Fitting an antibody Fv to an acidic face of an archaeal MIP18 family-like protein

A surface crowded with carboxylates is awkward to bind, because each acid gives up water when covered and needs a polar partner in return. This site on an archaeal MIP18 family-like domain-containing protein poses that problem: its strands and loops are rich in aspartate and glutamate, with an arginine and a leucine among them.

Target sequence: MPTEEEVEEQLREVIDPELDINIVDLGLVREIDIEDDRVEILMTLTTPGCPLHSVFDEMVRQEVGGLPGVNEVDVELTFEPRWTPEEMSDEARNEIGHLPGMAGGF

Starting Fv: VH: EVQLVESGGGLVQPGGSLRLSCAASGFLLLLHYMNWVRQAPGKGLEWVGQIQNRADGGTTHYAESVKGRFTISRDDSKNSLYLQMNSLKTEDTAVYYCARESRRGRSLKYWGQGTTVTVSS VL: DIVMTQTPLSLSVTPGQPASISCKSSQSLVDSDGDIYLNWVLQKPGQSPQRLIYEATRRASGVPDRFSGSGSGTDFTLKISRVEAEDVGVYYCMQSLDLRTFGQGTKLEIK

This is the structural model for those sequences.
């Protein structure tokens, strides 16, 4: 049975291809729920209509499904509460703040 | 660790009111459907009602036996669930449990220890 | 409301012997996606209820593999391959398709 910490570490391998920041540091992971060999991931997106949601779904399933003792991965989306930049780690906010035109964008 | 702790039970006369609380810890209550389930002395489990998560509008549903008398609510800022019970009857005497519903399968994954309500003259 | 009917309502079993509990619903518990909304709950003496089986066949974490659930549609079964003393309690089926409804419960005792 994986730990929540092990699952979170695998989720850090999932990189937002537009922002080049992992989904944990972006604050997109809302809940990790582990039931023996089944892992449920509840996550959000920076924009509810984001066309990358299926890409994130596949990447999350691939990374978490590679953990020993994981046989099933479920990924669910929620947009309540809506994501805000305050959910990012300090490191992620600092990286975005150095990009031209991004300092006021979030 | 997920925990649910019910409180507010006690002795009340028929026709009276009582408010139960369920304090949640280890998870964000707003993400989950929550249920109240009761068990009269020596009897089986009876579903009382449900409140949906914030994303689904916090909609409530009730068993016919309590509809119009009981109200489920939540305060997400306190991570707490409530059951307001009005016009209490002796048949409402029970241990009351709160339970967190799973997203897949809609099972009752986590249960509290229960709080006892006695409705008696 | 969906009515849930359990049989038997009481079971007395010699340790090491199998046990089987039936649960029938007044309508199908399978949705359009093929998901099954039948659950089993155990209440041991003096304890809060605990989840045992979800989605008709999936064991909750920490539940021994001597417990198995089966069935679909309206007919469901909980089996214990070899009853142990710790298995005493009351077993409830619960549907979660439309509202939530418990069966009457089946009390399991050791002979």
């Amino acid at each position: 049975m994986p730990t929540e910490e092990e699952v979170e570490e695998q989720l850090r391998e999932v990189i937002d291809p537009e922002l080049d920041i992992n989904i944990v540091d972006l604050g997109l992971v809302r809940e990790i729920d582990i039931e023996d060999d089944r892992v449920e991931i509840l996550m959000t997106l920076t924009t509810p209509g984001c066309p990358l949601h299926s890409v994130f779904d596949e990447m999350v399933r691939q990374e978490v499904g590679g953990l020993p003792g994981v046989n099933e991965v479920d990924v669910e989306l929620t947009f309540e509460p809506r994501w805000t930049p305050e959910e990012m780690s300090d490191e992620a906010r600092n990286e975005i703040g150095h990009l031209p035109g991004m300092a006021g964008g979030f | 660790e997920v925990q649910l702790v019910e409180s507010g039970g006690g002795l009340v006369q028929p026709g009276g009111s009582l408010r139960l609380s369920c304090a949640a810890s280890g998870f964000l209550l707003l993400l989950h459907y929550m249920n109240w389930v009761r068990q009269a002395p020596g009897k089986g489990l009876e579903w009382v009602g449900q409140i949906q998560n914030r994303a689904d509008g916090g909609t409530t549903h009730y068993a016919e036996s309590v509809k119009g008398r009981f109200t489920i609510s939540r305060d997400d800022s306190k991570n707490s669930l409530y059951l307001q019970m009005n016009s209490l009857k002796t048949e409402d005497t029970a241990v009351y449990y709160c339970a967190r519903e799973s997203r897949r399968g809609r099972s009752l994954k986590y249960w509290g220890q229960g709080t006892t309500v006695t409705v008696s003259s | 409301d969906i009515v849930m009917t359990q049989t038997p309502l009481s079971l007395s079993v010699t340790p090491g012997q199998p046990a089987s509990i039936s649960c029938k619903s007044s309508q199908s518990l399978v949705d359009s996606d093929g998901d099954i909304y039948l659950n089993w709950v155990l209440q041991k003496p003096g304890q809060s209820p605990q989840r045992l089986i979800y989605e008709a066949t999936r064991r909750a974490s920490g539940v021994p593999d001597r417990f198995s659930g089966s069935g679909s549609g309206t007919d469901f079964t909980l089996k214990i391959s070899r009853v142990e003393a710790e298995d005493v309690g009351v077993y409830y089926c619960m549907q979660s398709l439309d509202l939530r409804t418990f069966g009457q419960g089946t009390k399991l005792e050791i002979k």

Structures and outcomes alike are computed here, so a prediction, not an assay, decides each comparison. Binder residues are marked VH or VL and numbered sequentially along each chain.

The first design changes R to Y at VH position 100 and R to S at VL position 58. VH R100, in CDR-H3, forms a salt bridge with target D33; VL R58, in CDR-L2, pairs with target E72 while lying near the like-charged target R38. With these mutations, the modelled complex seems far more loosely bound. No reliable pose emerges. Losing the salt bridges is a plausible cause, though neither mutation can be singled out.

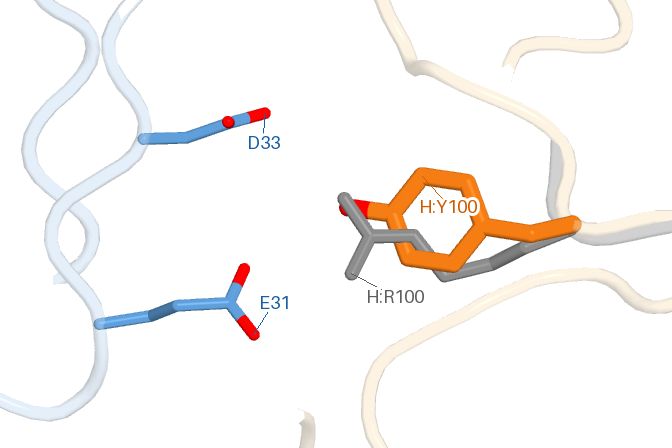
R to Y at VH 100, overlaid on the earlier pose near target E31 and D33, with the old side chain gray, the new orange and target residues blue. Each close-up shows one of several predicted models, with close polar atoms joined by dashes; the text follows the consensus of the predictions, so the two can differ.

The next design changes L to Y at VH position 30 and H to Y at VH position 32, both in CDR-H1. The leucine grazes target E80 and P81, and the histidine hydrogen-bonds to target E31. This mutant's predicted binding is greatly diminished. Its placement is uncertain, so crowding by the larger rings is only a guess.

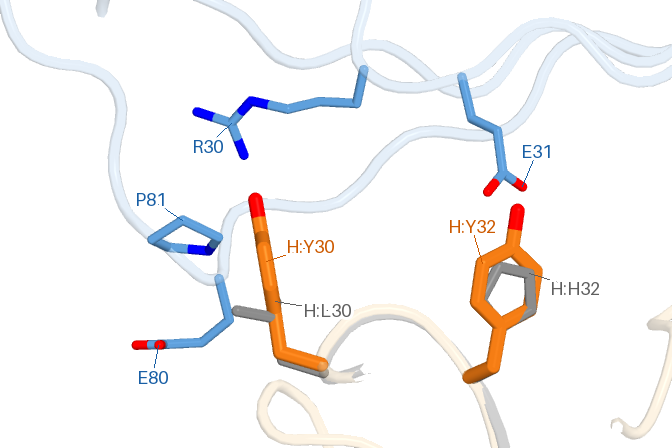
L to Y at VH 30 and H to Y at VH 32, overlaid on the earlier pose near target R30, E31, E80 and P81.

Again from the start, H goes to N at VH position 32 and R to Y at VL position 58, replacing partners of target E31 and E72, respectively. Once both are in the sequence, affinity is expected to be much lower. The new contacts cannot be trusted, and either lost polar partner could be responsible.

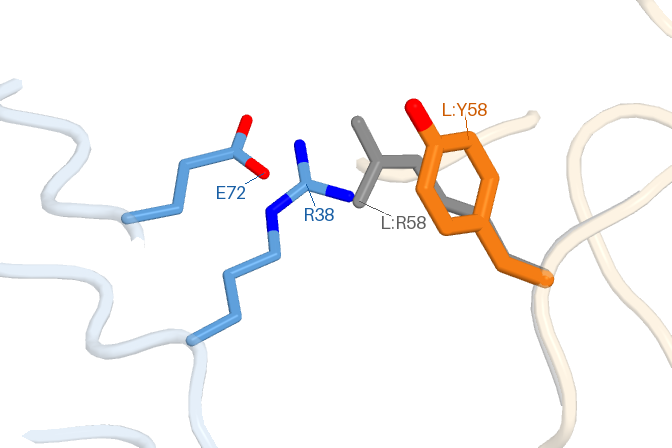
R to Y at VL 58, overlaid on the earlier pose near target R38 and E72.

Another design changes R to P at VH position 54 and R to N at VL position 58. The former, in CDR-H2, rests against target E80; the latter pairs with target E72. For this pair, predicted binding is far lower. There is no dependable pose. Removing two positive charges probably hurts, and proline may also distort the loop.

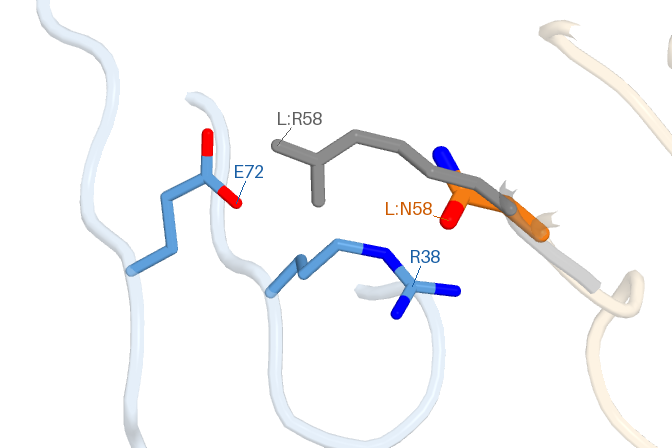
R to N at VL 58, with target R38 and E72.

A single mutation follows, R to H at VH position 54, where arginine leans on target E80. With histidine, the modelled complex seems more loosely bound. The ring only brushes E80, although VH R103 gains a salt bridge to target E76. A shorter, mostly neutral side chain likely suits this acidic loop less well.

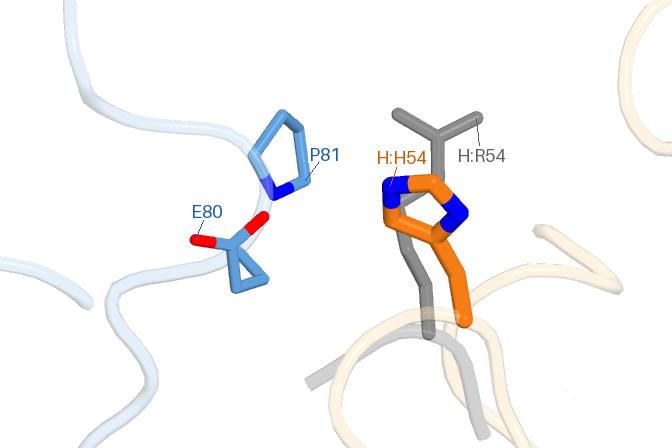
R to H at VH 54, with target E80 and P81.

The same neighbour of target E80 now changes from R to L at VH position 54. The mutant's predicted binding is diminished. Leucine keeps contact with E80. VH L30 and H32 settle against target P81 and E31, respectively, and VL Y54 hydrogen-bonds to target R38. These gains do not compensate, suggesting that arginine's charge matters beyond simple contact.

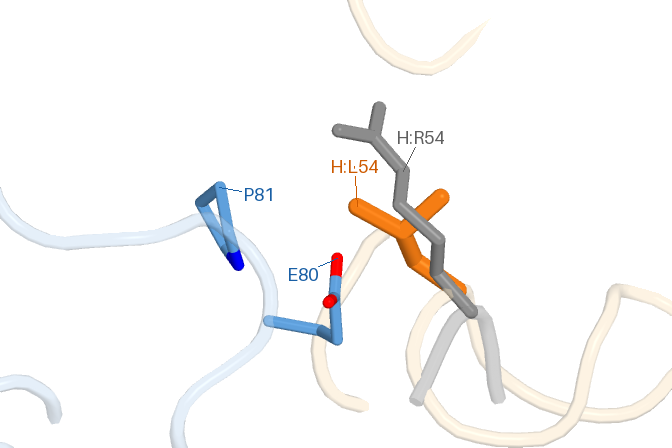
R to L at VH 54, with target E80 and P81.

In CDR-H3, R goes to G at VH position 106 and K to R at VH position 109. VH R106 has no lasting target contact, while VH K109 bridges target D33 and E35. Once these are in the sequence, predicted affinity is higher, and this becomes the best design so far. VH R109 keeps both bridges and also lies against E35; the glycine makes no steady contact. VL R58 adds a bridge to target D37 and contact with target R38. The broad guanidinium may fit the two acids better, or glycine may relax the loop. Both mutations carry forward, their contributions unseparated.

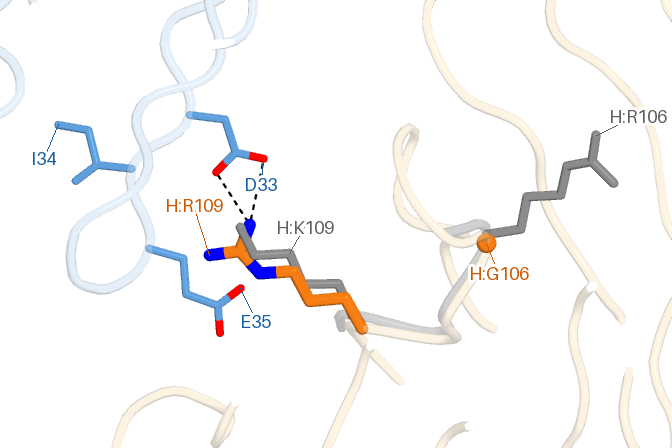
K to R at VH 109 and R to G at VH 106, with target D33, I34 and E35.

On this background, D goes to N at VH position 56, a CDR-H2 residue without persistent target contact. For this mutation, computed binding is far lower. The Fv has no clear placement, and the contacts do not explain the loss.

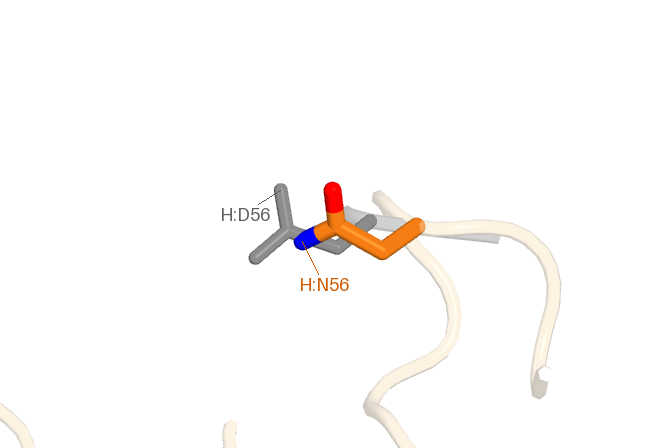
D to N at VH 56, with no target residue close enough to draw.

The next design changes A to R at VH position 55 and R to Y at VL position 58. The alanine sits against target E80; the arginine bridges target D37 and E72 and touches target R38. With both mutations, the modelled complex seems much more loosely bound. No trustworthy pose results. The lost bridges, or excess bulk in CDR-H2, may outweigh any attraction to E80.

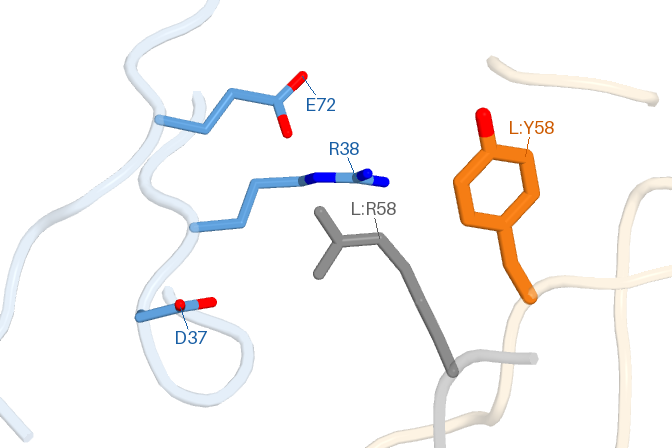
R to Y at VL 58, with target D37, R38 and E72.

In CDR-L2, A goes to I at VL position 60, which lightly touches target E35. Predicted binding of this mutant is diminished. Isoleucine finds no steady contact, and E35 loses both its packing against VL Y54 and its backbone hydrogen bond with VL S61. The branched side chain probably displaces its neighbours.

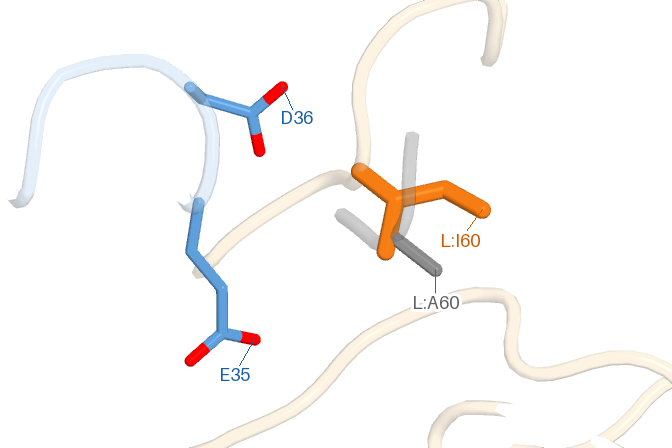
A to I at VL 60, with target E35 and D36.

Next come R to A at VH position 103 and Y to L at VL position 54. The CDR-H3 arginine pairs with target E31 and lies on target L42, while the framework tyrosine rests on target E35. Once both are in place, affinity is expected to be far lower. The pose is unresolved, but shrinking both side chains plausibly removes support in two places.

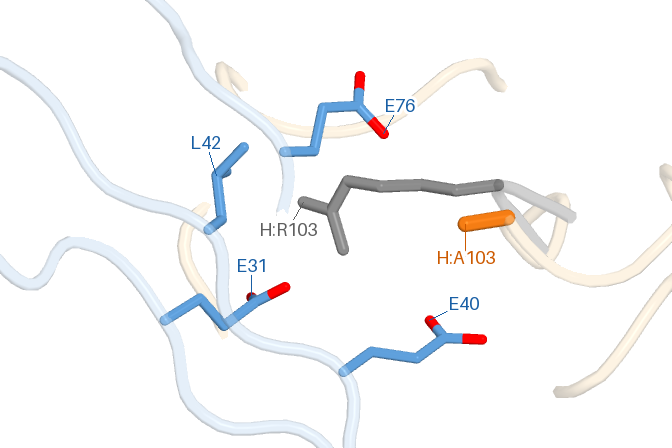
R to A at VH 103, overlaid on the earlier pose near target E31, E40, L42 and E76.

That partner of target E31 and L42 then changes alone, R to K at VH position 103. For lysine, predicted binding is lower. The E31 bridge survives and VL Y54 gains a hydrogen bond to target E35, but the L42 contact disappears. Arginine's reach and flat head apparently offer something beyond charge.

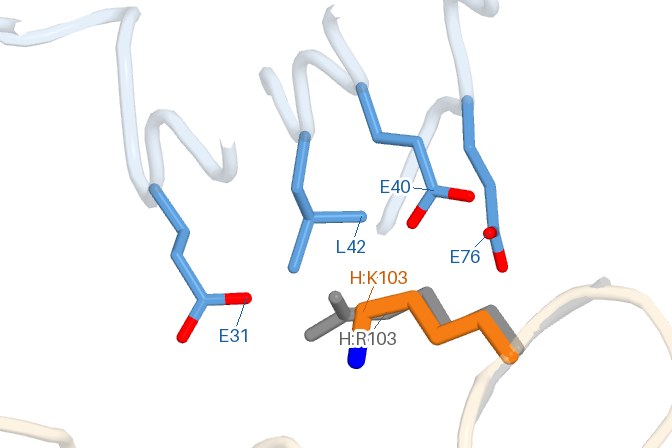
R to K at VH 103, with target E31, E40, L42 and E76.

Another design changes A to E at VH position 55, beside target E80, and R to S at VH position 109, which bridges target D33 and E35. With these mutations, the modelled complex seems far more loosely bound. The glutamate touches target T78 and E80 and hydrogen-bonds to T78 and the target F79 backbone, while VH R100 gains a bridge to target E31. Serine holds no steady contact. The lost bridges likely dominate, though adding an acid near E80 may also cost.

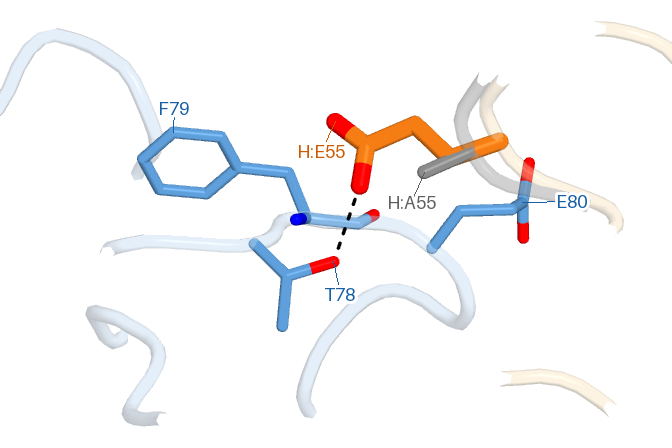
A to E at VH 55, with target T78, F79 and E80.

Now A goes to S at VH position 55, against target E80, and R to N at VL position 58, the partner of target D37 and E72. This mutant's computed binding is diminished. Serine keeps the E80 contact, and asparagine hydrogen-bonds to target R38 but loses both bridges. That loss probably outweighs new contacts from VH R103 to target E40 and from VL S61 to target E35 and D36, although serine's share is unknown.

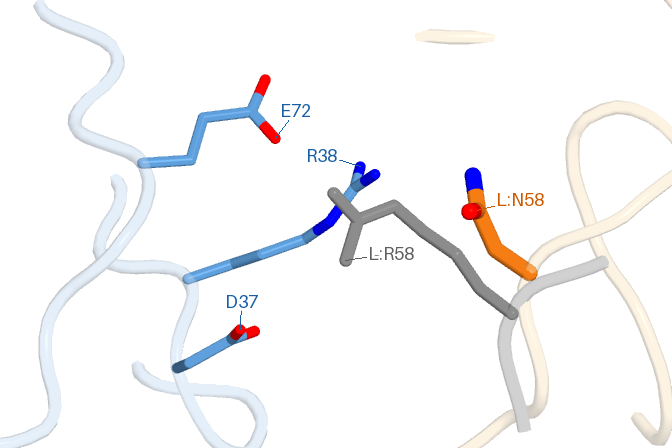
R to N at VL 58, with target D37, R38 and E72.

In CDR-H1, L goes to Y at VH position 31, which touches target L42. Once tyrosine is in the sequence, predicted affinity is higher, and this design carries forward as the best so far. The ring keeps L42 and extends to target R30 and T78, although VL S61 loses its backbone hydrogen bond to target E35. A broad ring with a polar tip likely suits this partly hydrophobic patch.

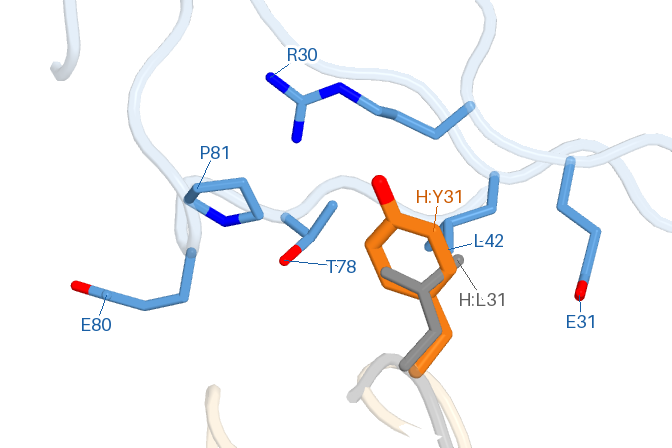
L to Y at VH 31, with target R30, E31, L42, T78, E80 and P81.

From there, R goes to W at VL position 58, which bridges target D37 and E72 beside target R38. For tryptophan, predicted binding is lower. The indole lies against R38, and VL S61 gains contacts with target E35 and D36, but both bridges vanish. Pairing with the acids appears worth more than relieving the repulsion between arginines.

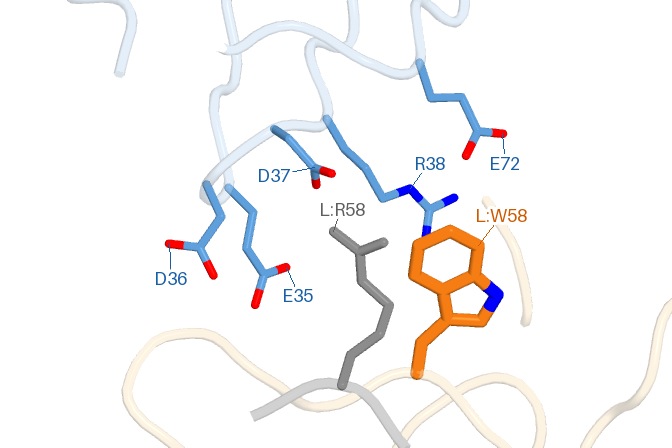
R to W at VL 58, with target E35, D36, D37, R38 and E72.

The best design overall carries L to Y at VH position 31, R to G at VH position 106 and K to R at VH position 109. It is predicted to bind far better than the start, with a confidently modelled interface.

Final Fv: VH: EVQLVESGGGLVQPGGSLRLSCAASGFLLLYHYMNWVRQAPGKGLEWVGQIQNRADGGTTHYAESVKGRFTISRDDSKNSLYLQMNSLKTEDTAVYYCARESRRGGSLRYWGQGTTVTVSS VL: DIVMTQTPLSLSVTPGQPASISCKSSQSLVDSDGDIYLNWVLQKPGQSPQRLIYEATRRASGVPDRFSGSGSGTDFTLKISRVEAEDVGVYYCMQSLDLRTFGQGTKLEIK

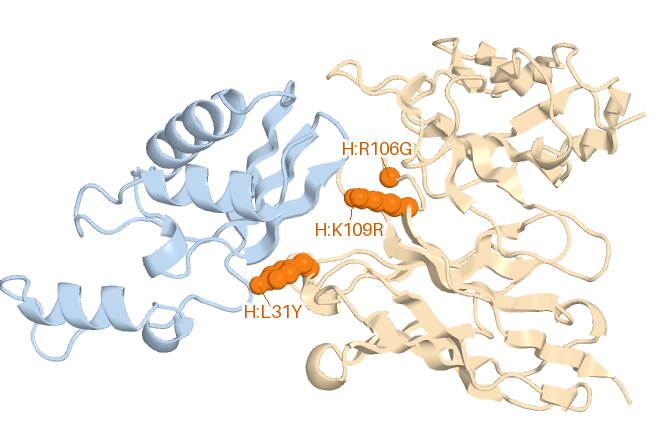
The final complex, with the target pale blue, the binder pale orange and side chains that differ from the start as orange spheres.

For this target, the predictions favor arginines facing its acids: VH R100 at target D33, VH R103 at E31, VH R104 at E72 and D74, VH R109 at D33 and E35, and VH R54 at E80. VL R51 also meets target E35, and VL R58 spans target D37 and E72, while VL E55 answers the positive target R38. Tyrosines supply packing, VH Y31 over target R30, L42 and T78, and VL Y54 against target E35.

The predictions argue against trading arginine for a neutral residue at VH 54 or VL 58, or even for lysine at VH 103. They also favor leaving VL 60 small and keeping VH D56, despite its lack of steady contact. Extra contacts elsewhere are generally a poor predicted exchange for a well-placed positive charge.